The target is the CST complex subunit TEN1 from Schistosoma, or possibly one domain of it: MPRNAEVHICHGKYLVAGICKNRKFRLVGLQEQLSKEGHTPYLHDTSDLYEVTEIKVNEEVVHQCKVTDFQFGGDGELDPLCKIIVDKVNTAY

The starting binder is an antibody Fv: VH: EVQLVESGGGLVQPGGSLRLSCAASEITFGKYYDRWVRQAPGKGLEWVSDIYGKHLKYYADSVKGRFSISRDNSKNTMYLQMSDLRAEDTAVYYCARYEFSEFEENDVWGQGTTVTVSS VL: DIQMTQSPASLSASVGDRVTISCQASQDINDYLNWYQHKPGRAPKLLIFDADSLETGVPSRFSGSGSGTHFTLTISSLQPEDIATYYCLQDHNYPYTFGGGTKVEIK

This is the structural model for those sequences.
């Protein structure tokens, strides 16, 4: 299993409590867990995505979800979505 | 409110090493980055390094490969290990804790510790 | 790396004047722009995050605006305690970068 994948996390604006902004803080737990596994995460904000996060490895989308599906903050260790995405990244090669 | 106190600054020769410490007065539960920012004499502020959790670490290009940020949660203390120090690393080094929630951000800063790199 | 260019480098104004400081990013940083106040002998102080959100406890005479590549900090009525150097910081992408600063003085 190759480690040290370059993982591209693409995200856009989302709506929470009547506020629509592109805030990166829901994605820090995923980044921590990917880094723990030896991968290199890169964030890309874009106007092409609304409420959606795409996780790409080798130009392929390996997972797609709502940004609000992530737990806010934390290290991602107990976030089931982070575990799913790490597993998908580890098997993307 | 958490308070941050830096220590470990001093005079060091080029090529030398120092470890800076940033002690927090209380545990922050929640979401935050710990951060180093420096200011060389007569210059502006320069971001140096961030750490989130244990593994998510970032460095300015000018210090990458020479500086290492770390955190010891049992001592509620963050560190900056500096190696291969150069004259241009001479600065006041501030630590900061950048706290965030879904819609709010704030930070707290230490008062700084001075590093002088001189022969 | 994203370069941040502040202007002016320094300014001098009278108490009560409206002061505007600008910050230009070398690429689109959306709203990821913070403003800091730094007084000699003191730690920097966060004034504004996300381009236009006022930090708790910061006087309402401070405001921020802008998006993309051009941002401004405005002090609607300059007070003597506002003597400081002001910095923008982009936190869009690592490495984070400060602008060069704007030194504000009272005439």

The site includes helical target residues from Arg23 to Lys36, loops around Val16 and Phe72, and a strand bearing Asp45. Numbering is sequential along each chain. Binder residues are marked heavy-chain or light-chain, and unmarked residues are the target's. All structures and binding effects here are inferred by computation, not observed in experiments. Each candidate is made from, and compared with, the best design so far, called the incumbent.

Q: Heavy-chain His55 in CDR-H2 hydrogen-bonds to Glu32 and lies against Ser35 and Lys36, while heavy-chain Asp107 in CDR-H3 has no steady contact. What do His55→Tyr and Asp107→Pro do?

A: Predicted binding is stronger, and this candidate becomes the incumbent. Tyrosine loses the side-chain hydrogen bond but keeps the packing and a backbone bond to Glu32. Its larger ring may cover the helix better, or proline may stiffen CDR-H3.

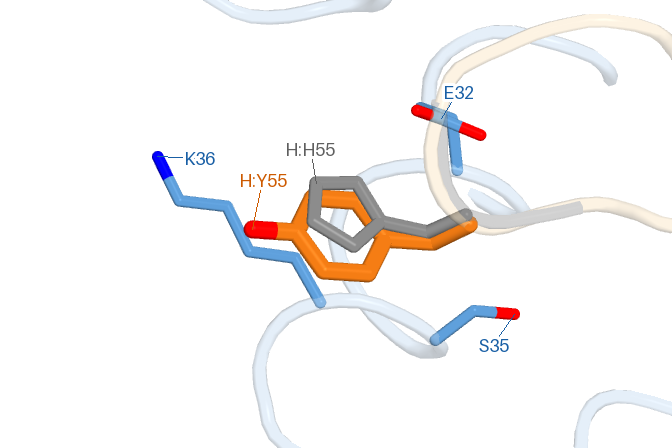
Heavy-chain His55→Tyr, old side chain gray and new orange, with target Glu32, Ser35 and Lys36 in blue. Throughout, dashed lines are the polar contacts of just the one model drawn; the discussion ignores those that don't recur across predictions.

Q: Heavy-chain Leu56 in CDR-H2 touches Gln31 and Glu32, light-chain Phe49 in the framework grazes Arg23, and light-chain Tyr96 in CDR-L3 hydrogen-bonds to Lys24. How do Leu56→Arg, Phe49→Leu and Tyr96→Gly fare?

A: The candidate ranks lower. Arginine bonds to Gln31 but gives up a backbone bond to Glu32, leucine still grazes Arg23, and glycine releases Lys24. Either lost bond could be responsible.

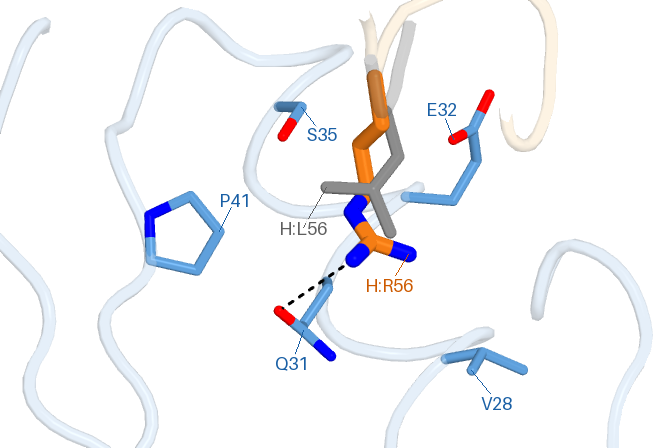
Heavy-chain Leu56→Arg near Gln31 and Glu32.

Q: Heavy-chain Tyr55 covers Glu32, Ser35 and Lys36, and heavy-chain Phe100 in CDR-H3 rests on Phe25 and Phe72. What follows from Tyr55→His with Phe100→Tyr?

A: The pair is predicted to be neutral, so the incumbent stays. Histidine holds the same contacts, while the new tyrosine adds Gly73 and bonds to the Gly74 backbone. A gain and a loss may cancel, or both edits may matter little.

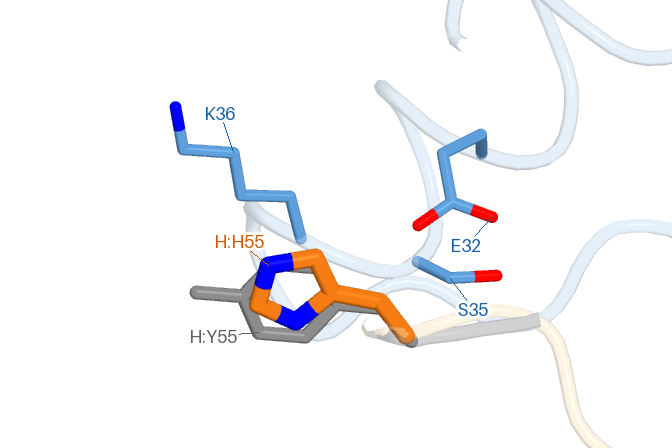
Heavy-chain Tyr55→His beside Glu32, Ser35 and Lys36.

Q: Heavy-chain Tyr52 in CDR-H2 leans on Val28, and light-chain Tyr96 bonds to Lys24. What about Tyr52→Glu and Tyr96→Ser?

A: Predicted binding is weaker. Glutamate hardly reaches Val28, and serine loses Lys24. A carboxylate probably suits valine poorly, and serine seems too short to place its hydroxyl as tyrosine does.

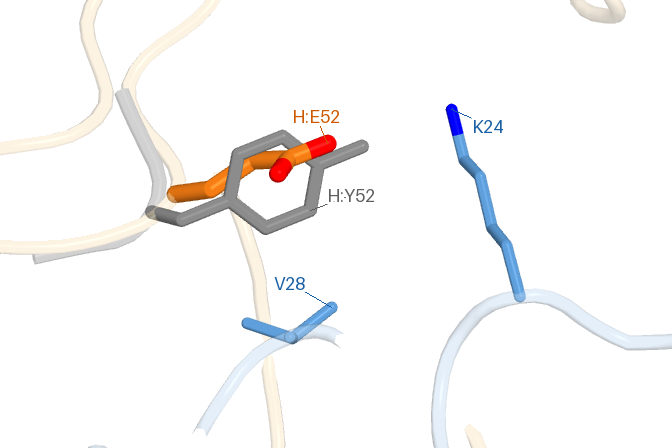
Heavy-chain Tyr52→Glu with Lys24 and Val28.

Q: In CDR-H3, heavy-chain Ser101 skims Arg23, Phe25 and Phe72, while heavy-chain Glu102 touches Tyr14, Val16 and Phe72 and forms a salt bridge with Arg26. What do Ser101→Trp and Glu102→Arg do?

A: They are expected to hurt greatly. The complex cannot be modelled with confidence, so the new contacts are unknown. Repulsion from Arg26 and crowding by tryptophan are both plausible.

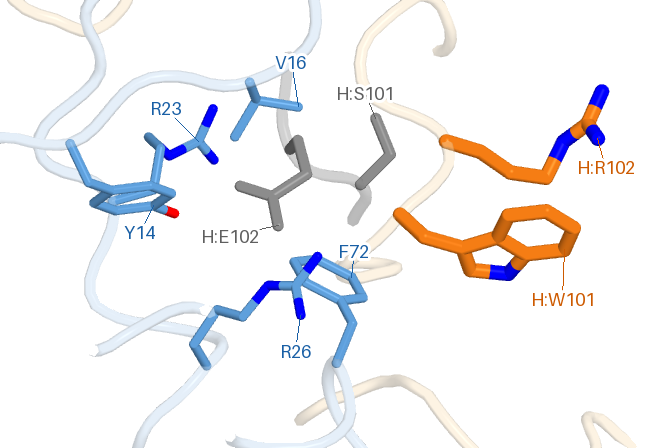
Heavy-chain Glu102→Arg and Ser101→Trp, overlaid on the earlier design's pose, with Tyr14, Val16, Arg23, Arg26 and Phe72.

Q: Heavy-chain Gly53 in CDR-H2 grazes Glu32, heavy-chain Glu105 in CDR-H3 pairs with Arg23 and touches Phe25, and light-chain Asn30 in CDR-L1 bonds to Asp45. How do Gly53→Ala, Glu105→Leu and Asn30→Met fare?

A: The predicted effect is positive, and all three edits carry forward. Alanine settles against Glu32, leucine against Phe25 and methionine against Asp45. Arg23 now pairs with light-chain Asp31, and the CDR-H3 backbone bonds to Asn22. Added nonpolar packing may pay off because Arg23 finds another partner, though no edit can be credited alone.

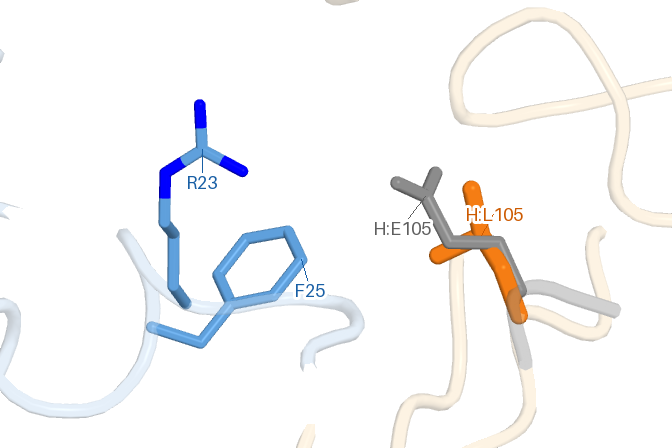
Heavy-chain Glu105→Leu beside Arg23 and Phe25.

Q: Heavy-chain Phe100 touches Phe25, Phe72 and Gly73, and light-chain Asp50 in CDR-L2 bonds to the Asn22 backbone. What comes of Phe100→Tyr with Asp50→Gly?

A: This candidate ranks higher and becomes the incumbent. Tyrosine keeps the ring contacts and again bonds to the Gly74 backbone, while glycine makes no lasting contact. The hydroxyl may bring a gain that histidine masked earlier, but removing the aspartate could also contribute.

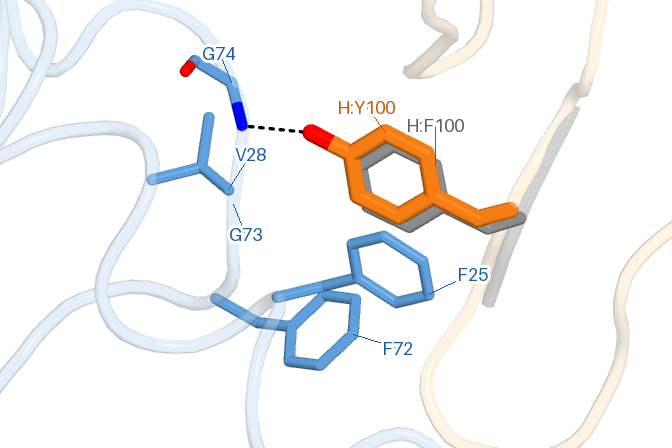
Heavy-chain Phe100→Tyr among Phe25, Phe72, Gly73 and Gly74.

Q: Heavy-chain Tyr55 lies along the helix and heavy-chain Leu56 touches Gln31, both bonding to Glu32 through their backbones. What do Tyr55→His and Leu56→Ile do?

A: They are predicted to be deleterious. Histidine adds a side-chain bond to Glu32, but the isoleucine and heavy-chain Ala53 lack the earlier backbone bonds to it. A smaller ring, or branching close to the backbone, may unseat CDR-H2.

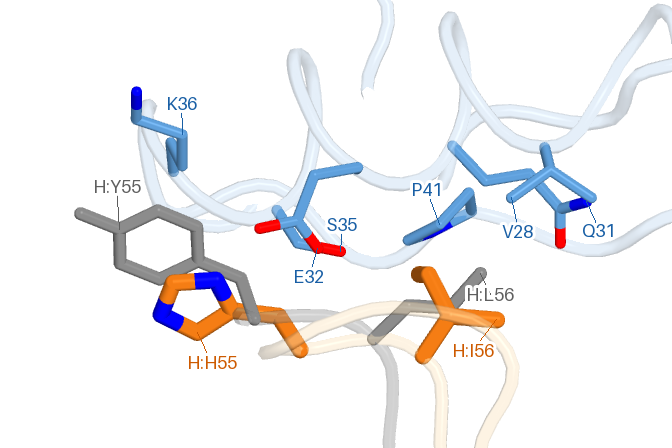
Heavy-chain Tyr55→His and Leu56→Ile along Gln31, Glu32, Ser35 and Lys36.

Q: Heavy-chain Tyr33 in CDR-H1 rests on Phe25, heavy-chain Ala53 meets Glu32 and Asp75, and light-chain Asp31 in CDR-L1 pairs with Arg23. What about Tyr33→Glu, Ala53→Met and Asp31→Asn?

A: Predicted binding is much weaker. Glutamate leaves Phe25, methionine still packs but loses the backbone bond to Glu32, and asparagine drops the salt bridge. Heavy-chain Tyr100 also parts from the Phe72 loop, suggesting that the disruption spreads.

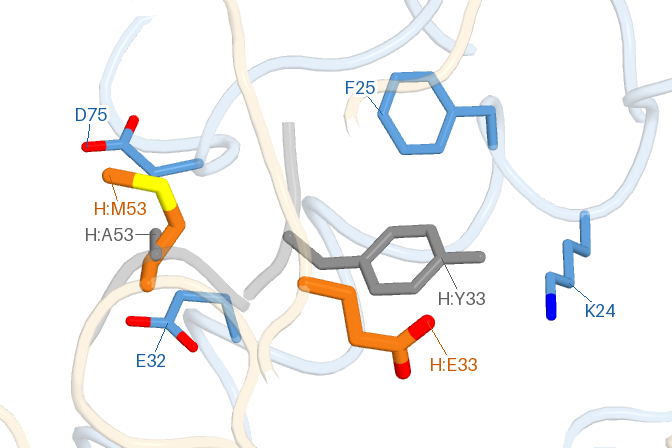
Heavy-chain Ala53→Met and Tyr33→Glu with Lys24, Phe25, Glu32 and Asp75.

Q: Heavy-chain Tyr52 now spans Phe25 and Val28, and the backbone of heavy-chain Ser101 bonds to Asn22. How do Tyr52→Leu and Ser101→Asn fare?

A: The predicted effect is negative. Asparagine preserves the backbone bond, but leucine reaches only Val28, and heavy-chain Ala53 loses its bond to Glu32. Spanning this patch may take a broad ring as well as hydrophobicity.

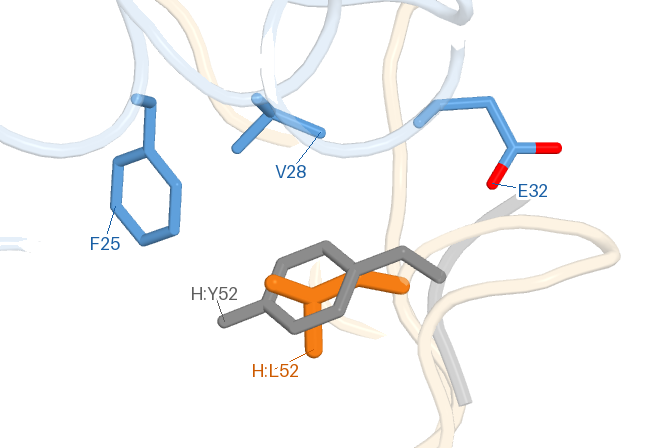
Heavy-chain Tyr52→Leu near Phe25, Val28 and Glu32.

Q: Heavy-chain Glu102 touches Val16 and Phe72 and pairs with Arg26, while light-chain Ser53 in CDR-L2 bonds to Lys21. What follows from Glu102→Asp and Ser53→Tyr?

A: The candidate ranks lower. Aspartate keeps the salt bridge and adds bonds to Tyr14, Lys21 and Asn22, while tyrosine trades the Lys21 bond for packing. These local contacts do not readily explain the result. The cost may lie elsewhere, as light-chain Asp91 loses its salt bridge to Lys24 and heavy-chain Ala53 its bond to Glu32.

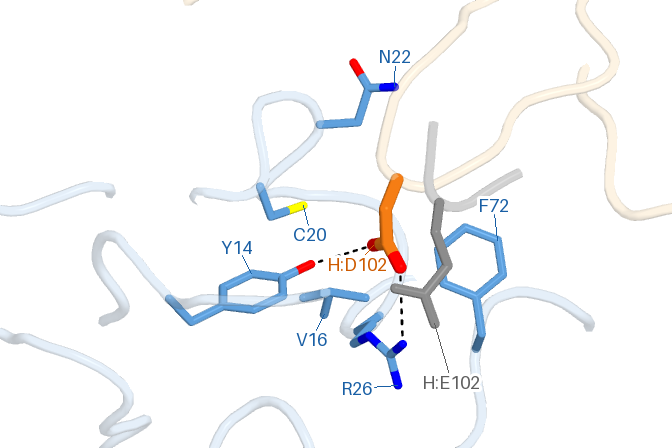
Heavy-chain Glu102→Asp among Tyr14, Val16, Asn22, Arg26 and Phe72.

Q: Heavy-chain Tyr55 covers Glu32, Ser35 and Lys36, next to heavy-chain Leu56 on Gln31. What do Tyr55→Ile and Leu56→Ile do?

A: They are predicted to be strongly deleterious. Both backbone bonds to Glu32 survive, but packing against it passes from the first position to the second, and light-chain Tyr32 slips off Lys24. The drop exceeds that with histidine beside the same isoleucine, which suggests that a flat ring suits this helix face.

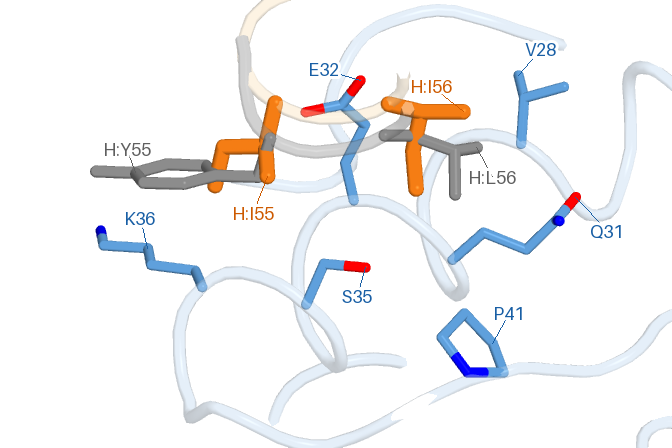
Heavy-chain Leu56→Ile and Tyr55→Ile along Gln31, Glu32, Ser35 and Lys36.

Q: Heavy-chain Tyr55 lies on the helix, heavy-chain Tyr58 in CDR-H2 bonds to Gln31, and heavy-chain Ser101 bonds to Asn22. What comes of Tyr55→Leu, Tyr58→His and Ser101→Gln?

A: This candidate ranks far lower. No reliable arrangement of the complex emerges, so contacts cannot explain why. Replacing both tyrosines may loosen the hold on the helix.

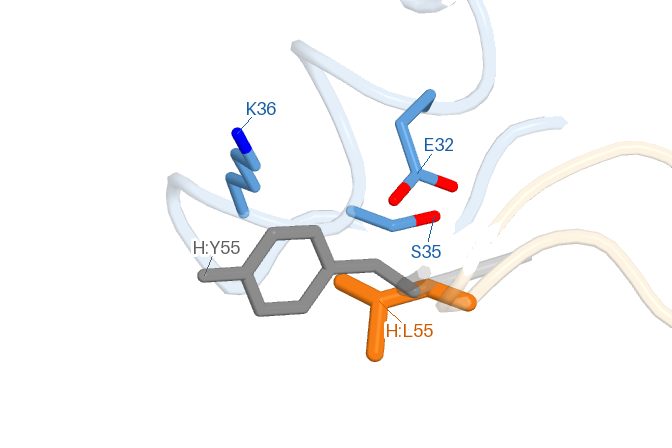
Heavy-chain Tyr55→Leu with Glu32, Ser35 and Lys36.

Q: Heavy-chain Tyr52 sits on Phe25 and Val28, and heavy-chain Tyr58 bonds to Gln31. How do Tyr52→Asp and Tyr58→Pro fare?

A: The predicted effect is large and negative. Aspartate only brushes Val28, and proline leaves Gln31. A charge again faces a nonpolar patch, which is probably costly, and proline may distort CDR-H2.

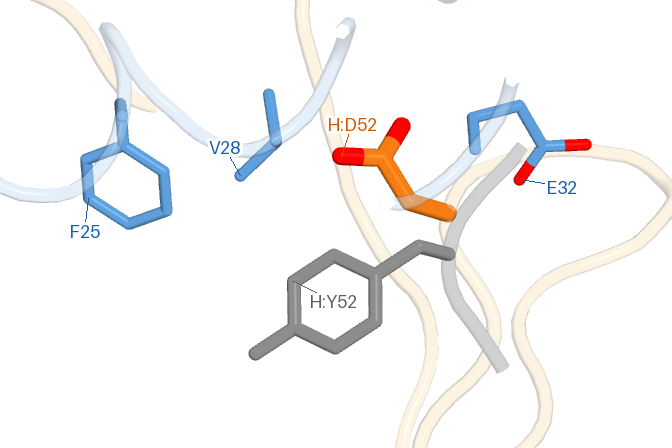
Heavy-chain Tyr52→Asp near Phe25, Val28 and Glu32.

Q: Heavy-chain Tyr55 and heavy-chain Tyr58 engage the helix from Gln31 to Lys36, while light-chain Tyr32 in CDR-L1 touches Arg23, Lys24 and Asp45. What about Tyr55→Thr, Tyr58→Ala and Tyr32→Asp?

A: Predicted binding is far weaker. Threonine bonds to Glu32 but loses the ring's packing, and neither alanine nor aspartate keeps a steady contact. Small side chains probably cannot cover the same surface, and Asp45 may repel the aspartate.

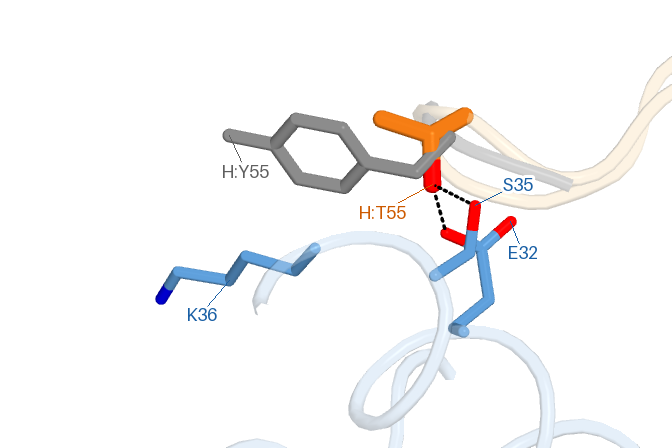
Heavy-chain Tyr55→Thr beside Glu32, Ser35 and Lys36.

Q: Heavy-chain Tyr55 covers Glu32, Ser35 and Lys36, and heavy-chain Phe103 in CDR-H3 rests against Val16 and Ile19. What do Tyr55→Phe and Phe103→Gly do?

A: The pair is expected to hurt badly. Phenylalanine retains the tyrosine's contacts, whereas glycine abandons Val16 and Ile19 and merely skims Lys21 and Asn22. The lost hydrophobic packing is the likelier cause, although neither edit is tested alone.

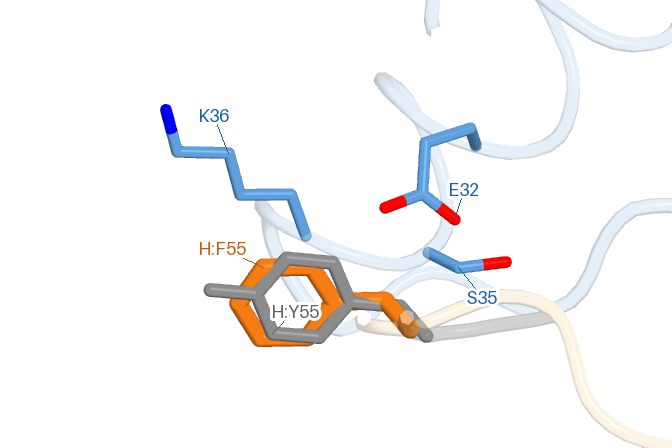
Heavy-chain Tyr55→Phe beside Glu32, Ser35 and Lys36.

The best design overall is the seventh candidate, which ranks far higher than the start. It carries heavy-chain Gly53→Ala, His55→Tyr, Phe100→Tyr, Glu105→Leu and Asp107→Pro, with light-chain Asn30→Met and Asp50→Gly.

Its sequence is: VH: EVQLVESGGGLVQPGGSLRLSCAASEITFGKYYDRWVRQAPGKGLEWVSDIYAKYLKYYADSVKGRFSISRDNSKNTMYLQMSDLRAEDTAVYYCARYEYSEFELNPVWGQGTTVTVSS VL: DIQMTQSPASLSASVGDRVTISCQASQDIMDYLNWYQHKPGRAPKLLIFGADSLETGVPSRFSGSGSGTHFTLTISSLQPEDIATYYCLQDHNYPYTFGGGTKVEIK

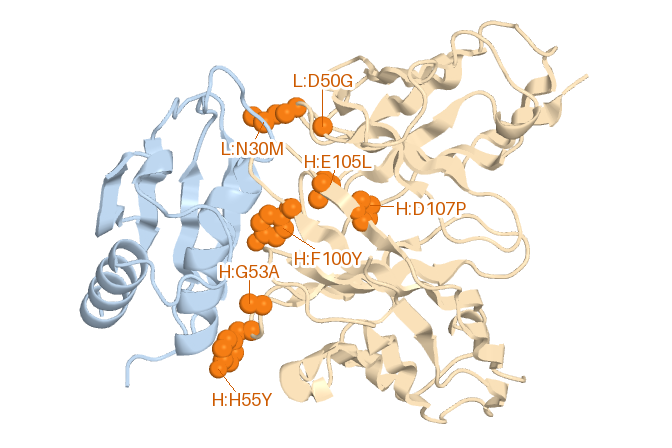
The whole final complex, target pale blue and binder pale orange, with side chains that differ from the start as orange spheres.

The predictions favor aromatic coverage of this target: heavy-chain Tyr33 on Phe25, heavy-chain Tyr52 across Phe25 and Val28, heavy-chain Tyr55 along the helix, heavy-chain Tyr100 reaching the Gly74 backbone, heavy-chain Phe103 on Val16 and Ile19, and light-chain Tyr32 against Arg23, Lys24 and Asp45. Nonpolar side chains at heavy-chain 53 (kept small), heavy-chain 105 and light-chain 30 are favored as a group.

They also favor partners for the target's polar residues: heavy-chain Glu102 for Arg26, light-chain Asp31 for Arg23, light-chain Asp91 and light-chain Tyr96 for Lys24, heavy-chain Tyr58 for Gln31, and the CDR-H2 backbone for Glu32. Because the edits come in groups, each preference is an inference. Taken together, the predictions argue against replacing contact rings with small, aliphatic or acidic side chains, placing a positive charge opposite Arg26, and disturbing the backbone bonds to Glu32.